# Nanobody design against a Shewanella indica Hpt domain-containing protein

Target sequence: MREQLLHELLNANEADLISLKSALKDGDEDKTKSIAHKIKGAAKIISATSIVKHCEQLEQAETLEEASVYLVTLSNSLEHLAGDIRSYLSSKKKEQMDFAI

Starting nanobody, numbered sequentially rather than by an antibody scheme: QVKLEESGGGLVQAGRSLRLSCAASEHTSDIFLLGWFRQAPGKERESVAVIDLYRGSTSYADSVKGRFTISRDNAKKTLYLQMNSLKPEDTAVYYCAALYLDSPFKDSWGQGTQVTVSS

Backbone model:
């Protein structure tokens, strides 16, 4: 259950980040803010406060140039979270391998 | 992906200037955003200056506006940060970063260069 939820979050964040980059590249402010809002909702559930903050900055950006700055910081925070999730899941696989010996 | 290497950091007195360089080891055309970031001890990494390679626009953090200038040598794929009127608050590890358009978690980050500003 917990591992499946983490896999789903990892996949959703990856897809949403790709869509967010594309929306910002296209200058689509409404789509950019909509995607940031979606990422924020998921981040609140897991108490990822840095991601919530960067999403709020994106939603409140007055220009695409401001949004670009916050996109880079959000991308970095999501990459860090993805690394933490993958590390946790990898440690569960290592524990299972150790038992198999 | 682009391998990035920062240089030009060091110890400098407040009020002085420093120029950071970021050399790319590979040529690529997929970069969307290119910029400088910094991280002070015990703080989150923050943006300093970003170039949007599709629009050609730049943006700066409010804390560095008027003091720092980002620039790029297109022929050499080299990114620069000119830092003037340095303050102790600018003390951090400075990173360059490249965000790829269609790659969610394969962003390129340099290893960082230390900038220390003494009062």
């Amino acid at each position: 259950m917990r591992e499946q939820l983490l896999h789903e979050l990892l996949n959703a964040n990856e897809a949403d980040l790709i869509s967010l980059k594309s929306a910002l590249k296209d200058g689509d402010e409404d789509k950019t803010k909509s995607i940031a809002h979606k990422i924020k909702g998921a981040a609140k559930i897991i108490s990822a406060t840095s991601i919530v903050k960067h999403c709020e900055q994106l939603e409140q950006a007055e220009t695409l140039e401001e949004a670009s700055v916050y996109l880079v910081t959000l991308s970095n925070s999501l990459e860090h979270l993805a690394g933490d999730i993958r590390s946790y899941l990898s440690s569960k696989k290592k524990e299972q391998m150790d038992f198999a010996i | 992906q682009v391998k990035l290497e920062e240089s030009g950091g060091g110890l400098v007195q407040a009020g002085r200037s420093l120029r950071l360089s970021c050399a790319a080891s590979e040529h690529t055309s997929d970069i969307f955003l290119l910029g400088w970031f910094r991280q002070a001890p015990g703080k989150e990494r923050e943006s300093v200056a970003v170039i949007d390679l599709y629009r050609g626009s730049t943006s700066y953090a409010d804390s560095v506006k008027g003091r720092f200038t980002i620039s790029r040598d297109n022929a050499k794929k080299t990114l620069y940060l000119q830092m003037n009127s340095l303050k102790p608050e600018d003390t951090a590890v400075y990173y360059c970063a490249a965000l790829y358009l269609d790659s969610p978690f394969k962003d390129s980050w340099g290893q960082g260069t230390q900038v220390t500003v003494s009062s």

All structures and binding effects described here were computed, not measured.

## CDR3 and CDR1 around target K21

The first candidate, L101R, replaced a CDR3 leucine that packed against target K21 and K25. It ranked worse than the starting design and was dropped. No reliable binding pose emerged, possibly because arginine brought positive charge next to those lysines.

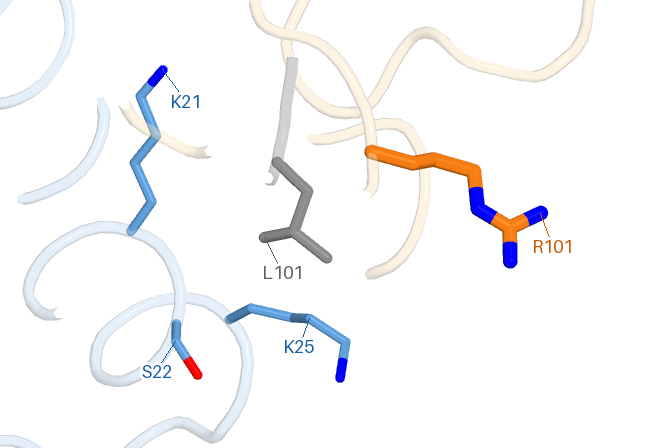
L101R laid onto the earlier pose near target K21, S22 and K25, with the old side chain gray, the new one orange and target residues blue. These views use one predicted model apiece and draw its polar contacts as dashes; the description keeps to bonds found in a majority of the models.

L99E changed a CDR3 leucine lying against target K21, L71 and V72. Computed binding went up, making this the best design so far. The glutamate formed a salt bridge with K21 and a hydrogen bond to target S75, which probably outweighed the lost hydrophobic contact.

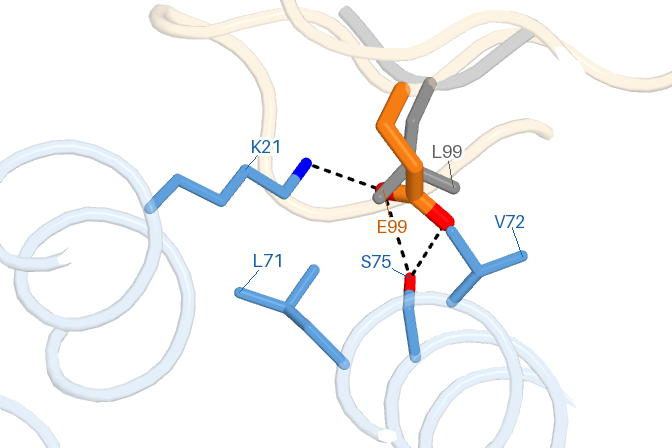
L99E with target K21, L71, V72 and S75.

In F32W/L33I/S103D, the original CDR1 residues touched target K21, L24 and K25 (F32) and S68 and V72 (L33), while binder S103 made a backbone hydrogen bond to K21. The candidate ranked far lower. It could not be placed reliably on the target, and no single substitution could be blamed.

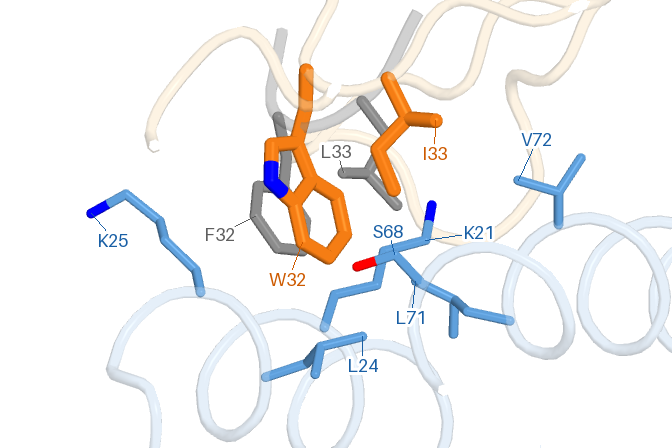
F32W/L33I with target K21, L24, K25, S68, L71 and V72.

E99Q removed the charge from the glutamate that bonded to target K21 and S75. This was computed to be unfavorable, so E99 stayed. Glutamine instead hydrogen-bonded to the backbone of target V72, which in this background apparently did not repay the loss of both partners.

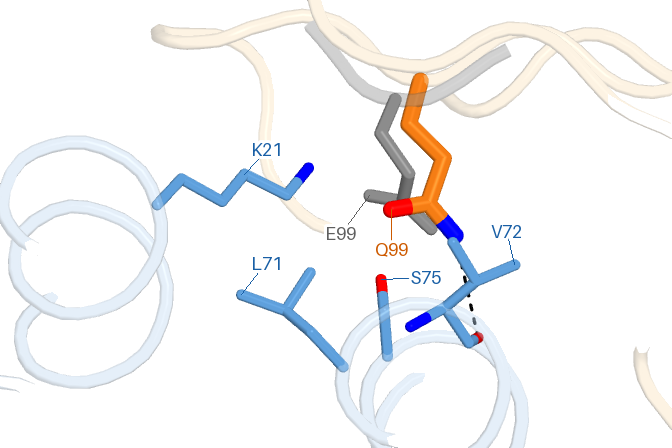
E99Q with target K21, L71, V72 and S75.

## CDR2 and neighboring loops

L33I/D52R/S59N altered a leucine on target S68 and V72, an aspartate grazing S68, and a serine against target E65. Computed binding fell sharply. R52 reached target L64, E65 and S68, and N59 added target V69, but binder F32 lost target L24 and K25. The bulky arginine may have displaced CDR1.

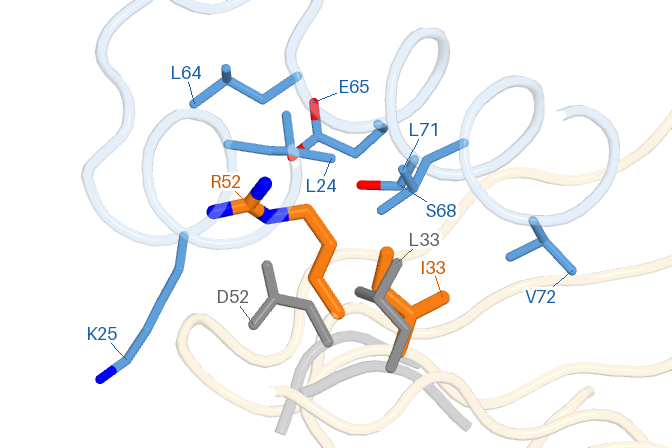
L33I/D52R with target L24, K25, L64, E65, S68 and V72.

D52W/R55L/Y100E replaced the same aspartate, an arginine hydrogen-bonded to the backbone of target L24 and K25, and a CDR3 tyrosine whose backbone bonded to target K21. It ranked far worse. With no trustworthy pose, the cause remained open.

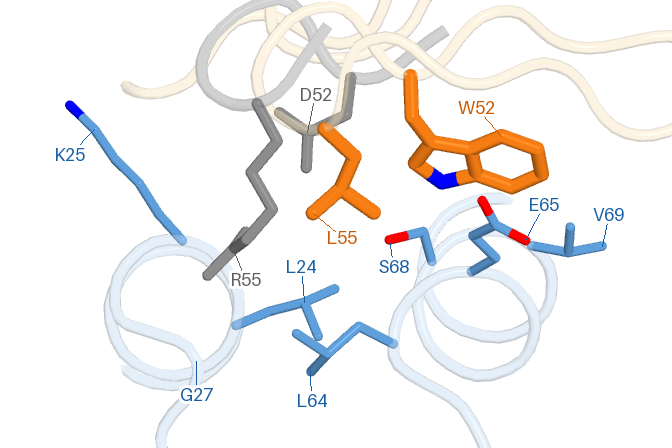
D52W/R55L with target L24, K25, L64, E65 and S68.

## CDR3 near target E14 and E79

S103T/F105Y/K106I involved the serine backbone-bonded to target K21, a phenylalanine against target E14, L17, L78, E79 and A82, and a lysine just brushing E79. The candidate ranked higher and became the best design so far. T103 and Y105 kept their predecessors' contacts, and I106 lay loosely along target V72, S75, N76 and E79. Binder R45, S47 and S59 gained hydrogen bonds to target N76, T73 and E66, respectively. The nanobody may have seated better overall, though no substitution could be credited individually.

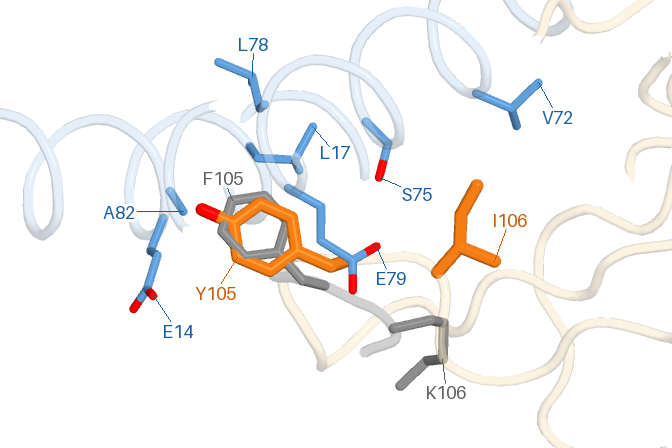
F105Y/K106I with target E14, L17, V72, S75, L78, E79 and A82.

## CDR2 beside target K25 and S68

D52Q/Y54F/S57G changed residues that lay near target S68, on K25 and on E65, respectively. Computed binding went down. Q52 hydrogen-bonded to S68 and F54 stayed on K25, but G57 scarcely reached E65. The framework also lost bonds to target T73 and N76, which perhaps outweighed the new one.

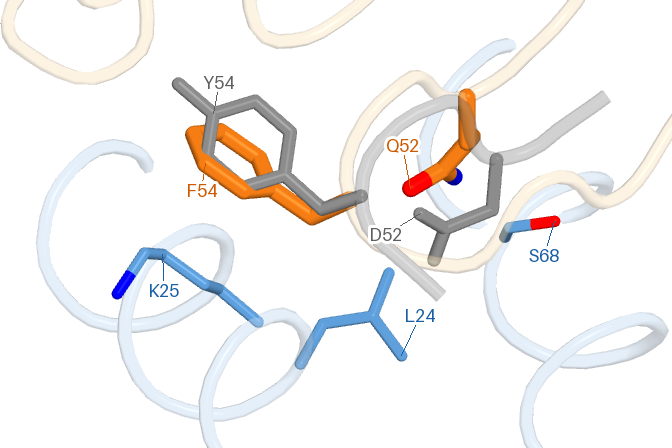
D52Q/Y54F with target L24, K25 and S68.

Y54I exchanged the tyrosine on target K25 for a branched aliphatic residue. It ranked lower. Isoleucine still touched K25, but binder S59 lost hydrogen bonds to the backbone of target E66 and V69, suggesting that tyrosine helped position CDR2.

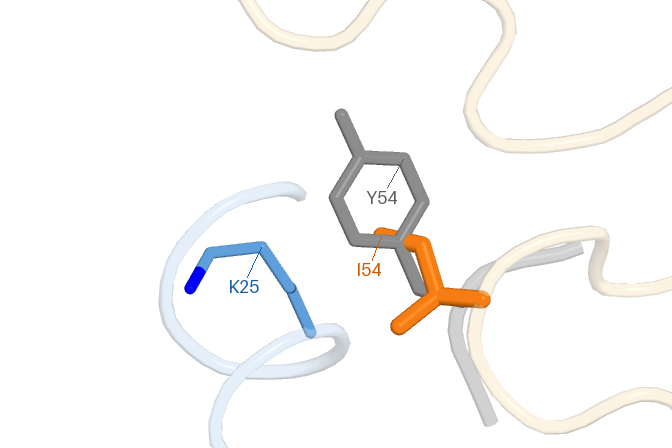
Y54I with target K25.

Y54L put leucine in place of that tyrosine against target K25. This too was computed to be unfavorable. The K25 contact persisted, while binder S59 lost its bond to target V69 and binder K65 its salt bridge with target E66. An aromatic ring may suit the lysine better than an aliphatic chain does.

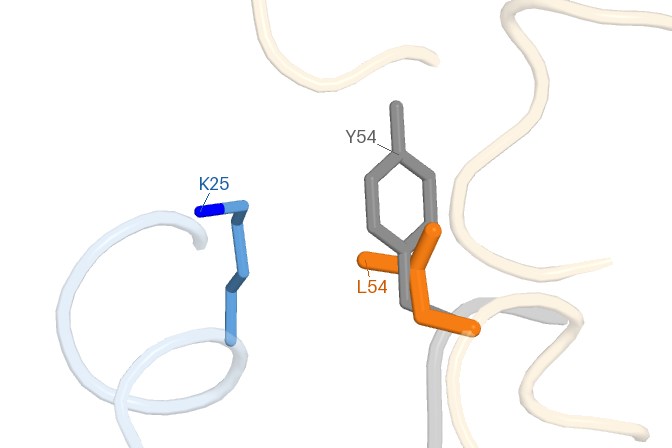
Y54L with target K25.

## Aromatic and nonpolar contacts across the loops

Y54F/T58I/Y105R changed the tyrosine on target K25, a threonine at the fringe of target E65, and the tyrosine spanning target E14, L17, L78, E79 and A82. The candidate ranked far worse. F54 retained K25 and I58 made no lasting contact. R105 formed a salt bridge with E79 but left the rest of its patch, probably a poor trade for the ring's broad packing.

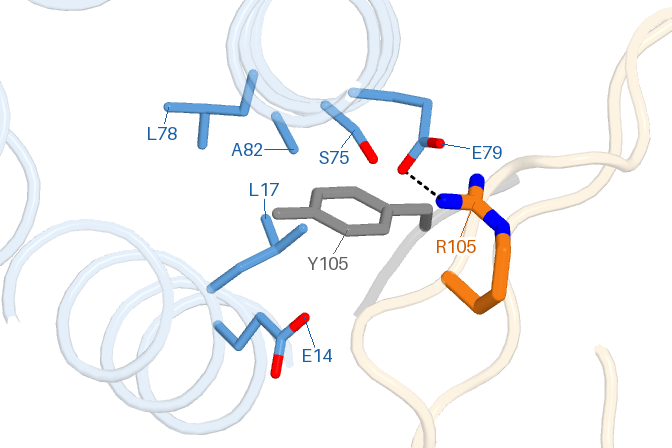
Y105R with target E14, L17, L78, E79 and A82.

D52H/L101W/I106S replaced the aspartate near target S68, the leucine on target K21 and K25, and the isoleucine skimming target V72, S75, N76 and E79. Computed binding dropped steeply. H52 met target E65, S106 only grazed K21, and W101 extended to target L24. Binder F32 lost K21 and K25, so tryptophan may have crowded it out.

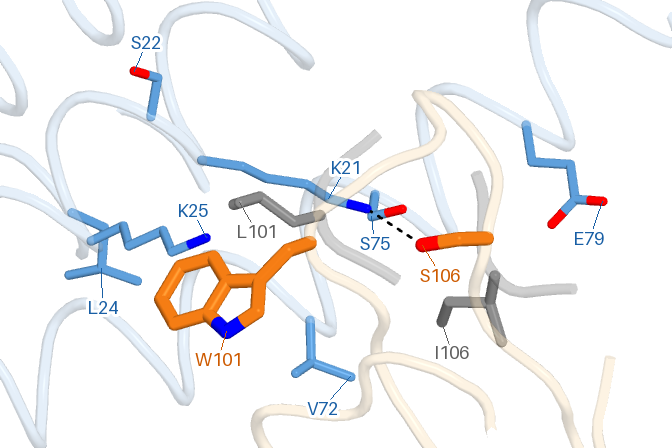
L101W/I106S with target K21, L24, K25, V72, S75 and E79.

L33E/L101R/Y105I altered the leucine on target V72, the leucine on target K21 and K25, and the tyrosine over the target's L17 and L78 patch. It ranked far lower. No dependable pose was found, as with L101R alone; putting charge at nonpolar contacts was a plausible cause.

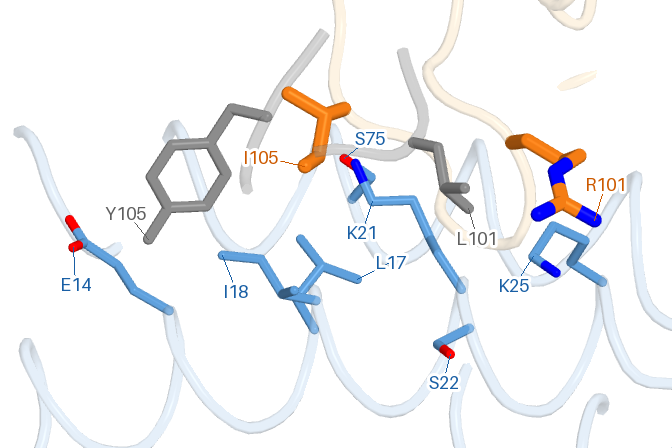
L101R/Y105I laid onto the earlier pose near target E14, L17, I18, K21 and K25.

## Charged and polar positions in CDR2 and CDR3

Y100D replaced the tyrosine that bonded to target K21 through its backbone. It was computed to be strongly unfavorable. That bond survived, although binder S47 and S59 lost hydrogen bonds farther away. Local contacts did not explain the drop, but with Y100E it suggested that negative charge was unwelcome here.

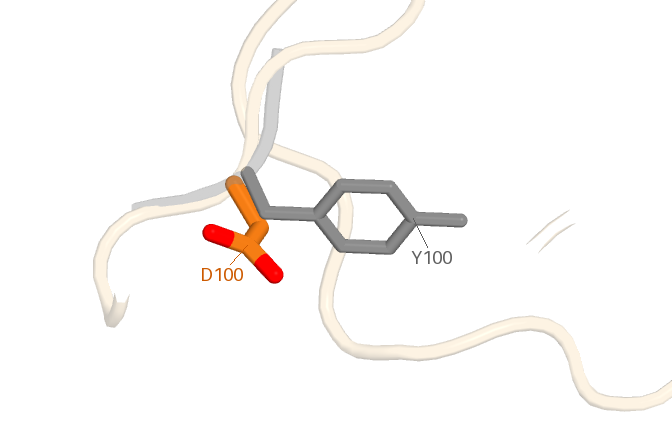
Y100D, with no target residue close enough to be drawn.

R55L removed an arginine that by then only skimmed target L24 through G27 and E65. The candidate ranked worse. Leucine packed on target L24 and L64, while binder R45 lost its bond to target N76. Arginine may have better suited the nearby acidic target residues D26 and E65.

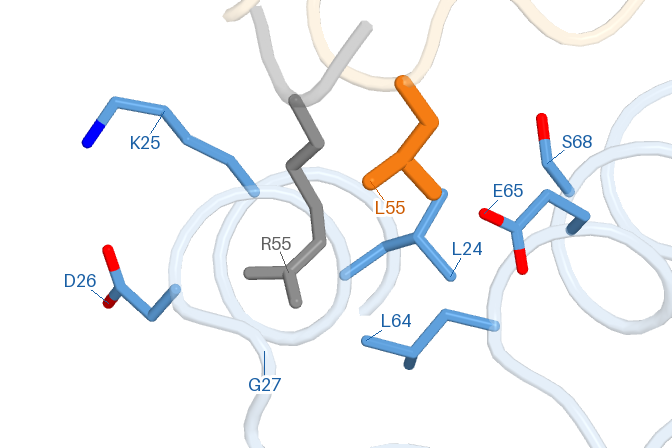
R55L with target L24, K25, D26, G27, L64 and E65.

D52G stripped away the side chain that lightly touched target S68. Computed binding went down a long way. The pose shifted, with binder F32 leaving target K25 and binder F37 leaving target V72 and N76. Aspartate probably supported the shape of CDR2, which would fit the lower ranking of every candidate that replaced it.

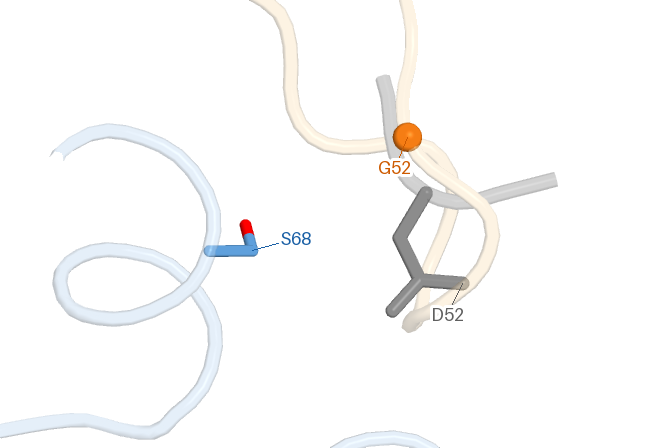
D52G with target S68.

R55L/D102E/I106M changed residues only marginally in contact: R55 near target L24 through G27 and E65, D102 near target I18, and I106 near target V72 and E79. It ranked lower. L55 packed on target L64, while E102 and M106 stayed peripheral. The pose moved, costing binder F32 and F37 the same contacts as with D52G, which may account for the decline.

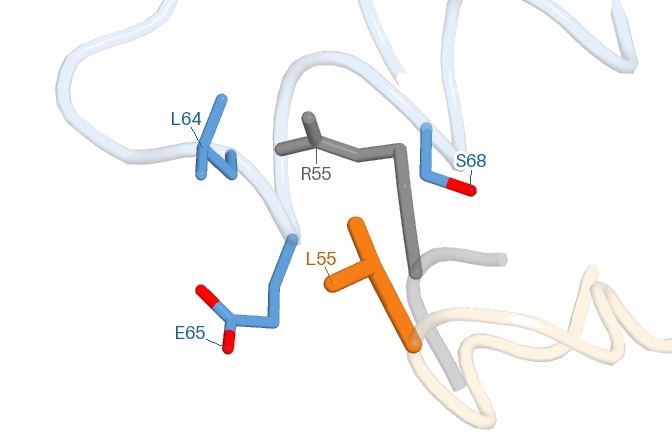
R55L near target L64, E65 and S68, with the old binder laid onto the new pose.

S57N/E99Q/Y100K replaced the serine on target E65, the glutamate bonded to target K21 and S75, and the tyrosine backbone-bonded to K21. The candidate ranked far better and was kept. N57 remained on E65, K100 preserved the backbone bond, and Q99 retained K21 packing and the S75 hydrogen bond without the salt bridge. Binder Y105 gained a hydrogen bond to target E14, and binder P104 reached target L17. Since E99Q alone had ranked worse in an earlier background, the gain probably depended on its companions or the intervening CDR3 changes.

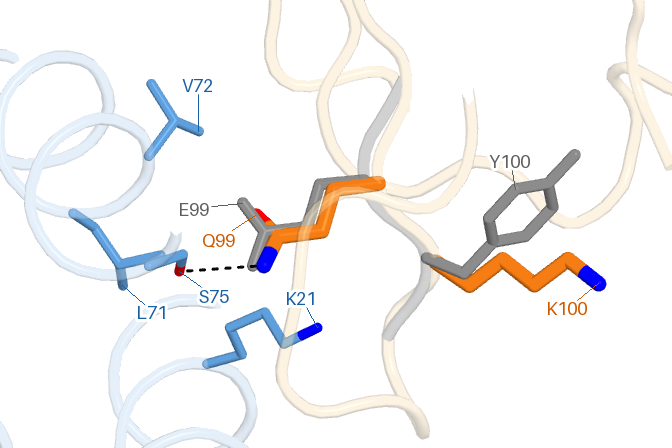
E99Q/Y100K with target K21, L71, V72 and S75.

## What the predictions favor

That candidate was the best overall and ranked far higher than the start, with a confidently predicted interface. It carried S57N/L99Q/Y100K/S103T/F105Y/K106I.

Final sequence: QVKLEESGGGLVQAGRSLRLSCAASEHTSDIFLLGWFRQAPGKERESVAVIDLYRGNTSYADSVKGRFTISRDNAKKTLYLQMNSLKPEDTAVYYCAAQKLDTPYIDSWGQGTQVTVSS

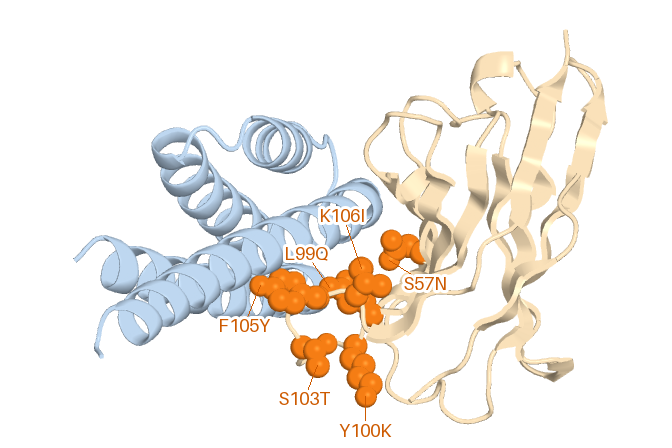
The final complex, with the target pale blue, the binder pale orange and side chains that differ from the start as orange spheres.

The predictions favored covering target K21 and K25 with uncharged side chains (binder F32, Y54 and L101), while the backbone at binder 100 and 103 hydrogen-bonded to K21. Binder 99 suited a polar residue able to reach target S75: glutamate, or glutamine in the final combination. Binder 105 suited an aromatic ring over target E14, L17, L78 and E79. Along the target's E65 to N76 stretch, binder L33, F37, V50 and W109 supplied packing, and the small polar S47 and S59 supplied hydrogen bonds.

Single substitutions argued against arginine at binder 101, aspartate at 100, isoleucine or leucine at 54, leucine at 55 and glycine at 52. Bulkier residues at 32, 52 or 101 and nonaromatic ones at 105 also accompanied lower predicted binding, though that evidence came mostly from combinations.